Client: My target is a CinA C-terminal domain-containing protein from Eubacteriales. Where does the binder sit on it?

The target sequence: MNIEEKVVKKLNEKNMLLTTAESCTAGMIASAIVNVSGASNVFHQGYITYCDEAKNSMLNVKKETLKLYKAVSPQTACEMALGALSITDADIAVSVTGVAGPSMEDGKPVGLVYIGVASKRASGYAATFDETSRITDVKKYEEVYQHCKDQEVLYAVDNNIVIVRKNMFEGDRGAIREKACKEALDMIYTYIKAVDIY

The starting minibinder: SMSAKEARDLARKIMIGVAQADSKEEIRNLAKLARERGFTADLTIEDYPDGTREVFLDLVYELESGEKLPFAAYVLRKVQ

Computed backbone of the complex, before any changes:
């Protein structure tokens, strides 16, 4: 059974809806999901946000985030997934933003891809802080990235759990996009399994 | 010893468990589990007067090759 079949089967078993927020994969994840028979039970819509303005207008990615961290960043991947989750009936969202090449983007190397997975499965409520707390949160957020810049970060705020993974994929443009799609599907699958154990 | 995939899958389960935990004792037990399974685990928990709990967990797993796999969780939630 291929990875997209595993994802659809698991989503069906859990009665969960998936949505997608794709940049460099430009719909490959959505396409892989709908190739599976019965996908309409687990997938209602997906988003292709191929420029900064689309990320802001469609998914509510903050202009400040795009200005400070650029489109290819863990902060943008996080907000893309949360945005897609917030505007749909989905239980889980996947985001992909990265550099497929052949040229670098915003000083970021070819093959750099951030993949986020978010769900509404956090226990309790995320705190909303005043401006002072937001400054503290940004500093802690950057500390977390400094410790885990090469692997994976979980961020749980506002009743959502978001996991963002930094990937460095090799190959030409097509290979990078294909690898990003496969990794995104694997992350969805393992995320769904991990959320259930608690 | 775990493979890279096994370490990553376990780290995810522990981090999600920390995000969903209702008590500090449960969070500390998850960090202890990580250490028992071979992770280096650094845990910080702070409770604020407004009822907010802030949790930072830093996990590192060293593969037999010597490669280190770092993971981090940051959790900010209302606990009352």

Consultant: Along an exposed strand. The binder's third strand pairs with the backbone of the target's Glu152, Leu154 and Ala156, while its first helix covers a neighbouring, largely hydrophobic patch. Residues numbered up to 80 are the binder's here, and those above 120 the target's. Every structure, gain, loss and tie is a computed estimate, not a measurement.

Client: Evaluate aspartate 9 to alanine, glutamate 54 to aspartate and phenylalanine 71 to leucine: better binder, worse or equivalent?

Consultant: Predicted to be far worse, with no reliable placement on the target. Asp9 only grazes Thr190, but Glu54, in the second strand, rests against Lys140, and Phe71, in the third, against Gln151 and Glu152. Smaller replacements may not reach those partners.

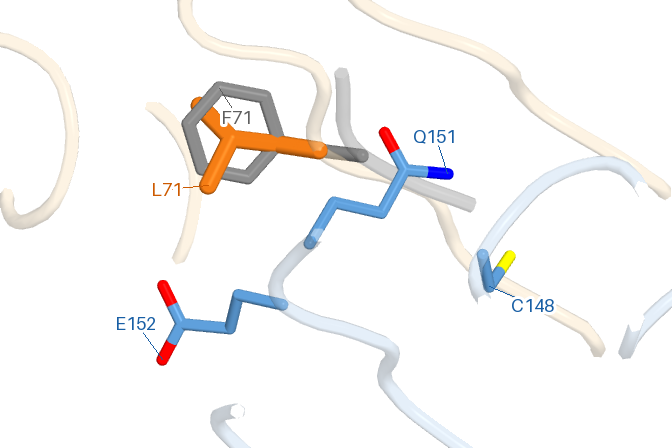
Phenylalanine 71 to leucine near Gln151 and Glu152, with the old side chain gray, the new orange and the target's residues blue. Only one of the repeated predictions is pictured each time, with dashes for its possible hydrogen bonds; the discussion ignores those that don't recur across predictions.

Client: Would a candidate with glutamine 20 to arginine, threonine 52 to serine and alanine 72 to isoleucine beat the starting design?

Consultant: Probably not; they're predicted to be even, so the start stays. Arg20 adds hydrogen bonds to the backbone of Arg121 and Tyr198, and Ile72 reaches Cys148 while keeping its strand pairing. Position 52 stays uninvolved, and Phe56 loses Val144, perhaps offsetting the gains.

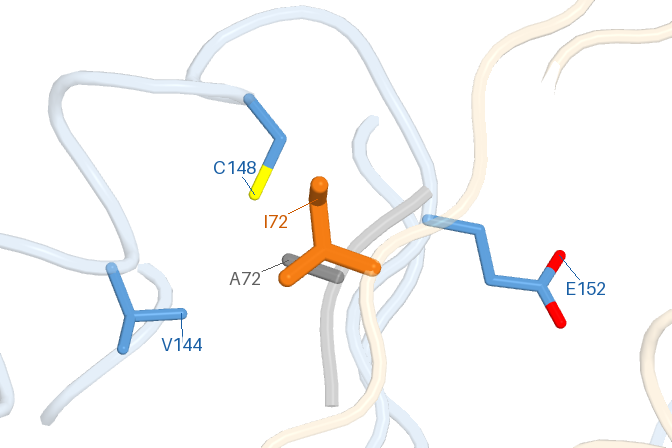
Alanine 72 to isoleucine, with the target's Val144, Cys148 and Glu152.

Client: Classify methionine 15 to glutamine, tyrosine 74 to valine and leucine 76 to glycine: affinity-enhancing, reducing or neutral?

Consultant: Strongly affinity-reducing in the prediction, which finds no convincing complex. Helical Met15 covers Leu154, Tyr74 lies against Lys140 and Val144, and both Tyr74 and Leu76 pair with the target's backbone. The mutations plausibly strip away hydrophobic cover, with glycine also loosening the strand.

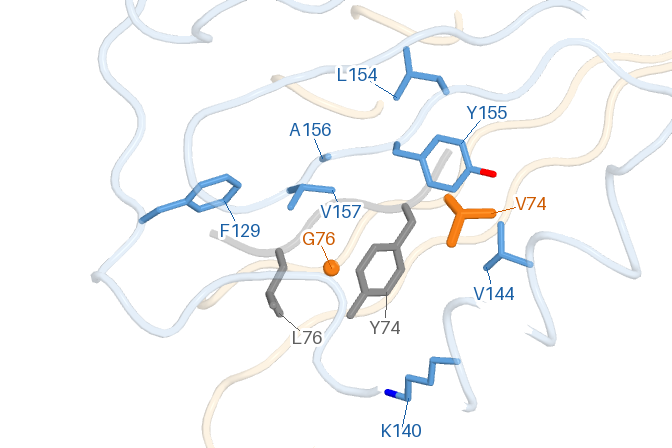
Tyrosine 74 to valine and leucine 76 to glycine, near the target's Lys140, Val144 and Ala156.

Client: With aspartate 58 to arginine, proline 70 to arginine and phenylalanine 71 to tyrosine, which way would binding move?

Consultant: Sharply upward, by prediction, making this the best design so far. Pro70 merely leans on Gln151, whereas Arg70 hydrogen-bonds to it through the backbone. Tyr71 keeps the Glu152 contact, and position 58 still just brushes His147. Elsewhere, Arg8 gains salt bridges to Glu183 and Asp186, and Tyr74 reaches Val157. Proline lacks a backbone NH, so replacing it may improve strand pairing, though no mutation is isolated.

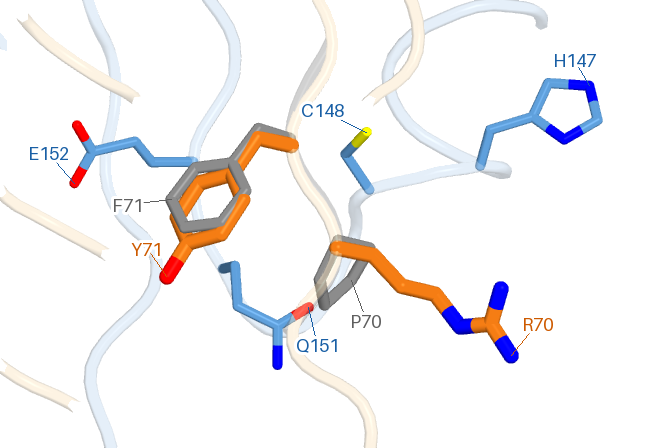
Proline 70 to arginine and phenylalanine 71 to tyrosine, beside the target's Gln151 and Glu152.

Client: Are methionine 15 to lysine and alanine 72 to arginine better, worse or equivalent?

Consultant: Far worse in the prediction, with no dependable pose. Met15 covers Leu154, and Ala72 now nestles against Cys148 and Val153. Long, charged side chains probably suit these nonpolar surfaces poorly.

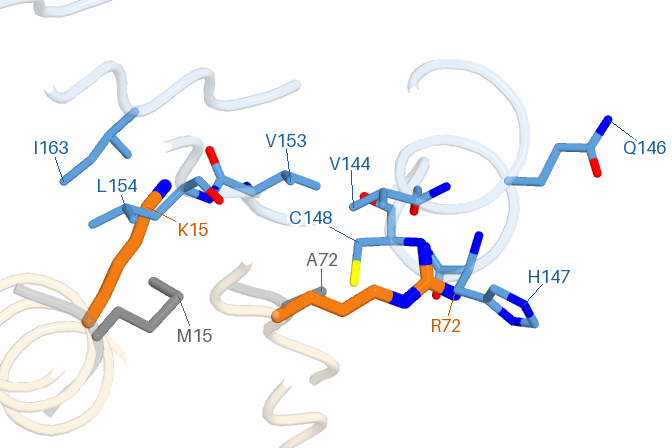
Alanine 72 to arginine and methionine 15 to lysine, laid onto the earlier pose near the target's Cys148, Val153 and Leu154.

Client: Would aspartate 50 to threonine with glutamate 54 to leucine beat the best design so far?

Consultant: Probably not; it's predicted to fall far short, without a settled binding mode. Asp50, in a loop, has no steady partner, but Glu54 now forms a salt bridge with Lys140. Leucine cannot, making it the likelier cause.

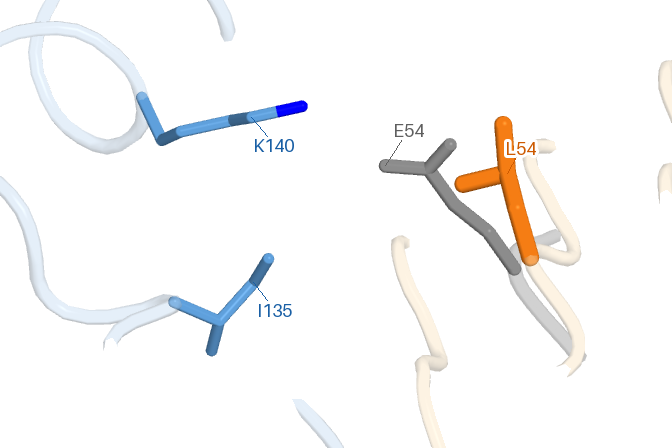
Glutamate 54 to leucine, laid onto the earlier pose near the target's Ile135 and Lys140.

Client: How would you classify arginine 8 to isoleucine, alanine 73 to proline and glutamine 80 to asparagine?

Consultant: As strongly affinity-reducing, by prediction; the placement becomes uncertain. Isoleucine cannot reproduce Arg8's salt bridges to Glu183 and Asp186. Ala73 sits on Leu154 in the middle of the pairing strand, which proline could distort. Terminal Gln80 hardly meets the target.

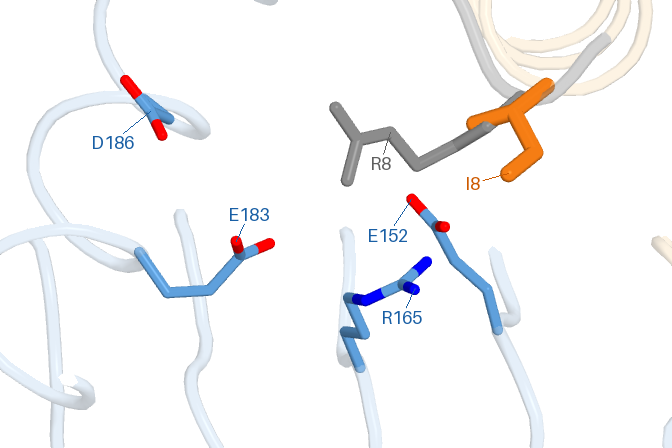
Arginine 8 to isoleucine, with the target's Arg165, Glu183 and Asp186.

Client: Where would aspartate 50 to serine and arginine 77 to methionine take binding?

Consultant: Upward, the prediction says, and this becomes the best design so far. Position 50 has no steady contact either way. Arg77, in the third strand, lies on Tyr125 but close to the target's Arg121, while Met77 only skims both. Relieving that positive-positive repulsion is a reasonable explanation, though serine may contribute.

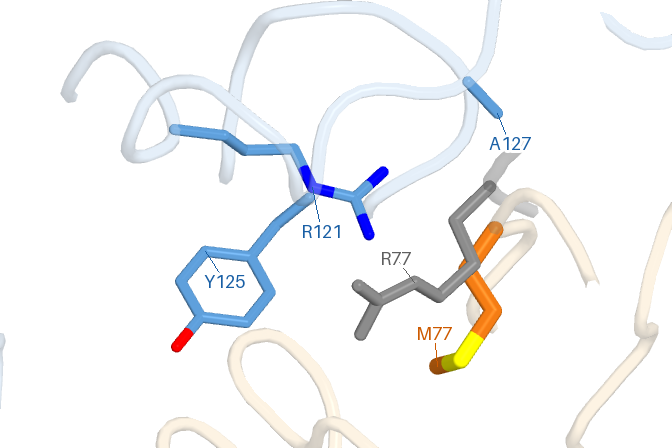
Arginine 77 to methionine, near the target's Arg121 and Tyr125.

Client: Evaluate arginine 12 to asparagine, isoleucine 16 to tryptophan and leucine 76 to valine.

Consultant: A far worse binder, as modelled. In the helix, Arg12 makes a salt bridge to Glu152, hydrogen-bonds to Thr190 and lies on Met187; shorter Asn12 does none of this. Trp16 keeps Tyr191, Ala194 and Val195 but trades Ile163 for Leu154 and Ile161. Val76 retains leucine's partners, so suspicion falls mainly on the helix mutations.

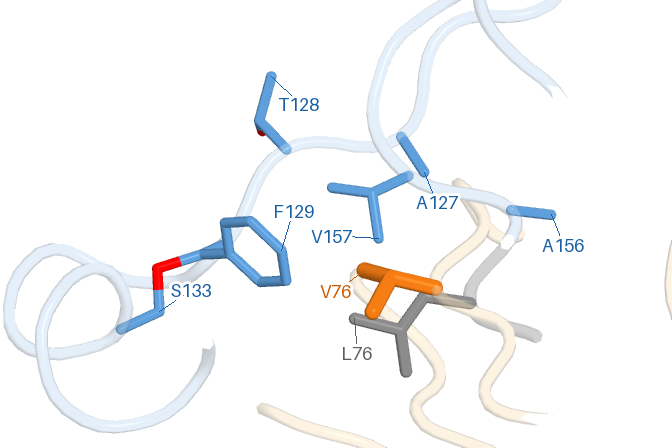
Leucine 76 to valine, with the target's Phe129, Ala156 and Val157.

Client: Would alanine 21 to phenylalanine, alanine 72 to leucine and valine 75 to tryptophan come out ahead?

Consultant: Probably not; the candidate is predicted to trail badly, with no trustworthy pose. Loop residue Ala21 grazes Tyr125, Ala72 touches Val153, and Val75 rests on Ala156. Added bulk may crowd the paired strands, although the earlier tie with Ile72 suggests that position has some room.

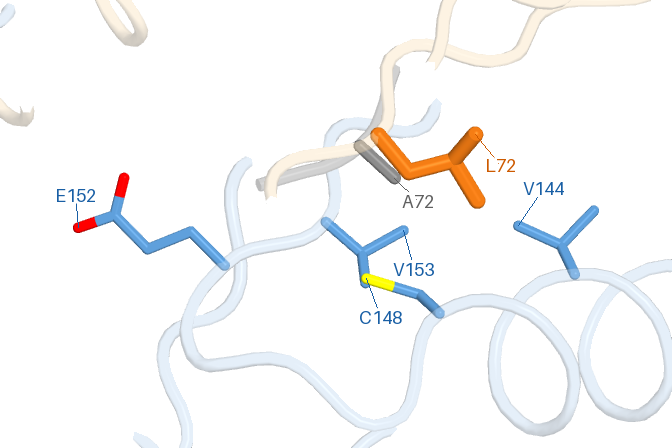
Alanine 72 to leucine, near the target's Cys148 and Val153.

Client: Classify alanine 21 to tyrosine, glutamate 54 to threonine and leucine 76 to glutamine.

Consultant: Affinity-reducing, according to the prediction. Tyr21 finds Tyr198 and Arg12 picks up Ile163, but Thr54 loses the Lys140 salt bridge. Polar Gln76 keeps its backbone bonds and Val157 while letting go of Phe129. Those losses appear to outweigh the new packing.

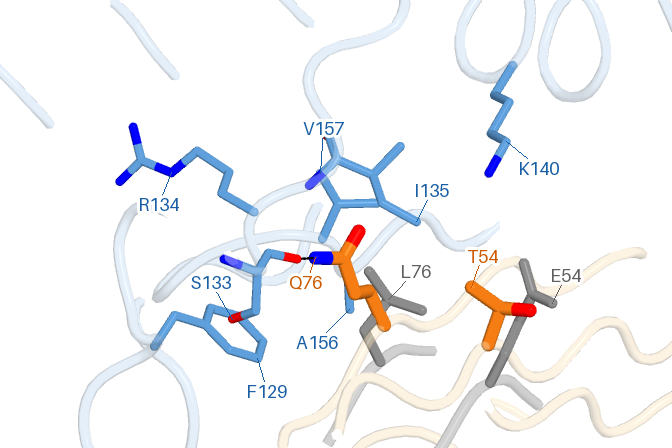
Leucine 76 to glutamine and glutamate 54 to threonine, with the target's Phe129, Lys140 and Val157.

Client: If the binder acquires lysine 68 to serine and alanine 73 to arginine, which way does binding go?

Consultant: Steeply downward, in the prediction, and no clear pose emerges. Lys68 scarcely reaches Gln151, whereas Ala73 sits directly on Leu154. A large, charged arginine probably fits badly against that hydrophobic side chain.

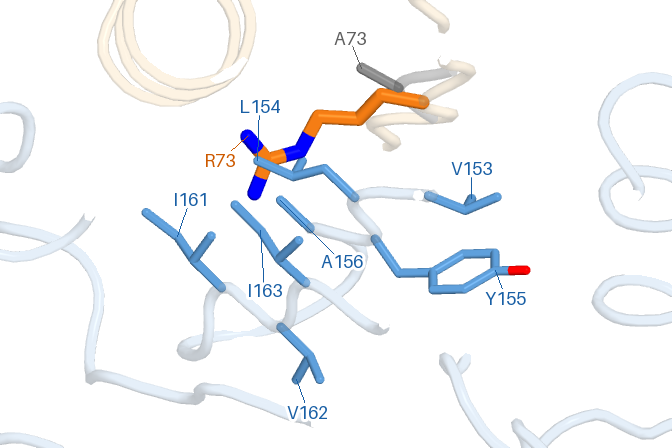
Alanine 73 to arginine, laid onto the earlier pose near the target's Leu154, Ile161 and Ile163.

Client: Are phenylalanine 56 to glutamine and arginine 58 to tyrosine better, worse or equivalent?

Consultant: Predicted to be equivalent, so they aren't carried forward. Both lie in the second strand. Phe56 by now only brushes Val144, so glutamine forfeits little. Tyr58 exchanges Arg58's current salt bridge with Asp150 for packing on His147, and Leu69 settles against Gln151, apparently an even trade.

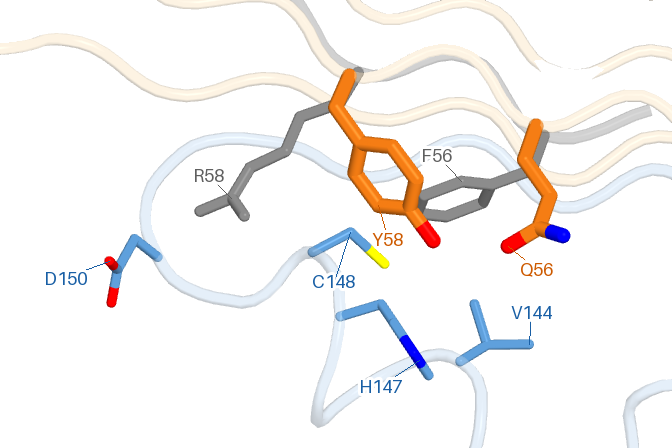
Arginine 58 to tyrosine and phenylalanine 56 to glutamine, with the target's Val144, His147 and Asp150.

Client: Would arginine 70 to proline with leucine 76 to histidine beat the best design so far?

Consultant: Probably not; it's predicted to fall well short. Pro70 touches Cys148 and Asp150 but loses the hydrogen bonds to Gln151. His76 keeps its bond to Arg121 but gives up Phe129, Val157 and the pairing with Ala156. Ala19 also loses Arg121, and Tyr74 loses Val157. The strand pairing seems to fray at both ends.

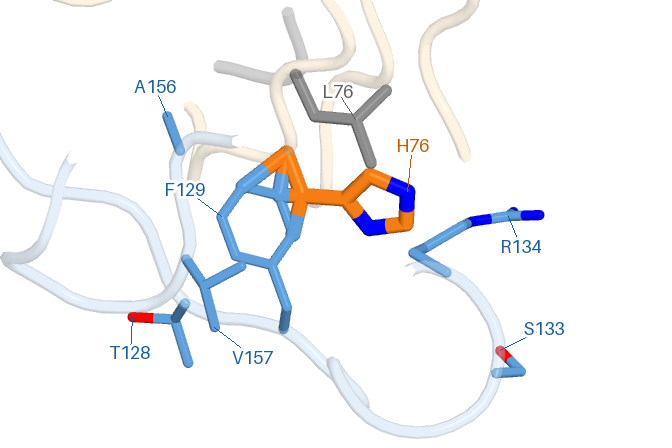
Leucine 76 to histidine, near the target's Phe129, Ala156 and Val157.

Client: How do you classify arginine 8 to tyrosine, isoleucine 16 to phenylalanine and leucine 69 to alanine?

Consultant: Strongly affinity-reducing, as computed. Tyr8 hydrogen-bonds to Glu152 and lies against Arg165, but the salt bridges to Glu183 and Asp186 vanish. Phe16 keeps isoleucine's partners and adds Leu154, yet nearby Ala19 loses Arg121 and Ile161, so the ring may displace the helix. Position 69 loses only a glancing contact with Gln151.

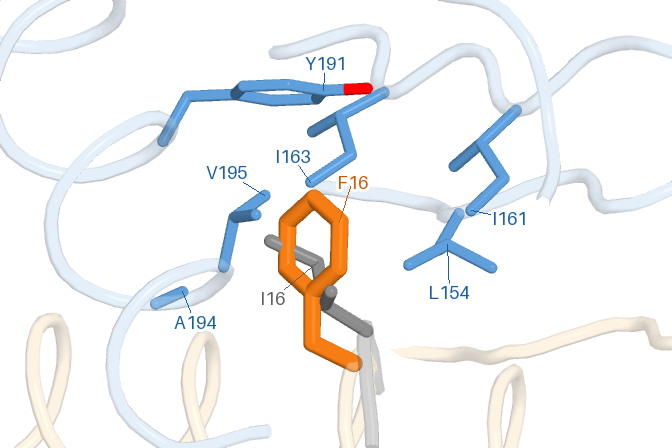
Isoleucine 16 to phenylalanine, among the target's Leu154, Ile163, Tyr191 and Val195.

Client: Which direction would arginine 8 to leucine, aspartate 9 to arginine and leucine 76 to aspartate move binding?

Consultant: A long way down, by prediction. Leu8 touches Glu152 and Arg165 but cannot form the salt bridges. Arg9 removes a like-charge pairing with Asp186, yet hardly reaches it. Asp76 keeps its backbone bonds and Phe129 but loses Val157, and its charge probably suits those hydrophobic neighbours poorly.

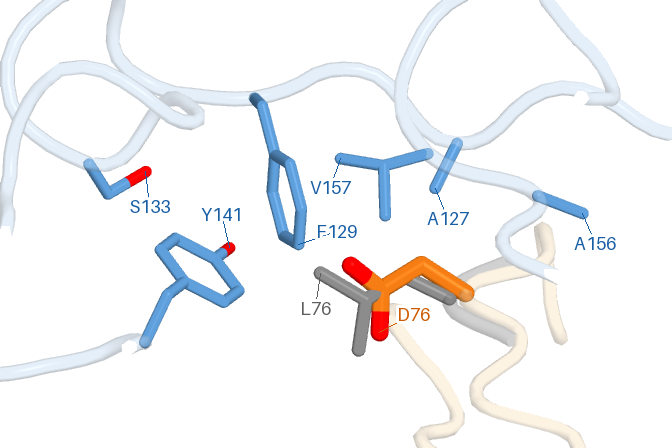
Leucine 76 to aspartate, with the target's Phe129, Ala156 and Val157.

Client: Which design is best overall?

Consultant: The one combining aspartate 50 to serine, aspartate 58 to arginine, proline 70 to arginine, phenylalanine 71 to tyrosine and arginine 77 to methionine. It is predicted to bind far better than the start, with a confidently modelled interface.

Its sequence: SMSAKEARDLARKIMIGVAQADSKEEIRNLAKLARERGFTADLTIEDYPSGTREVFLRLVYELESGEKLRYAAYVLMKVQ

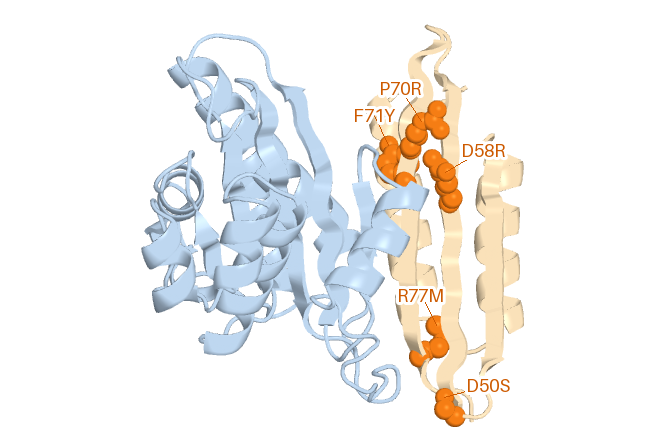
The whole final complex, target pale blue and binder pale orange, with side chains that differ from the start as orange spheres.

Client: So what does this target want from a binder?

Consultant: Since mutations come in groups, individual preferences are inferences. The predictions favor an unbroken, proline-free strand from Arg70 to Leu76, paired with the target from Gln151 to Ala156. Along it, they favor small Ala73 on Leu154, aromatic Tyr74 across Lys140, Val144 and Val157, compact Val75, and leucine at 76 against Phe129 and Val157. In the helix, nonpolar Met15, Ile16 and Ala19 cover the patch formed by Leu154, Ile161, Ile163 and Ala194.

Around that core, they favor matched charges: Arg8 for Glu183 and Asp186, Arg12 for Glu152, and full-length Glu54 for Lys140. Positions 56 and 58 look more forgiving. They disfavor charged or polar side chains at 15 and 76, arginine at 72 or 73, large rings at 16 and 75, and a positive charge at 77 beside the target's Arg121.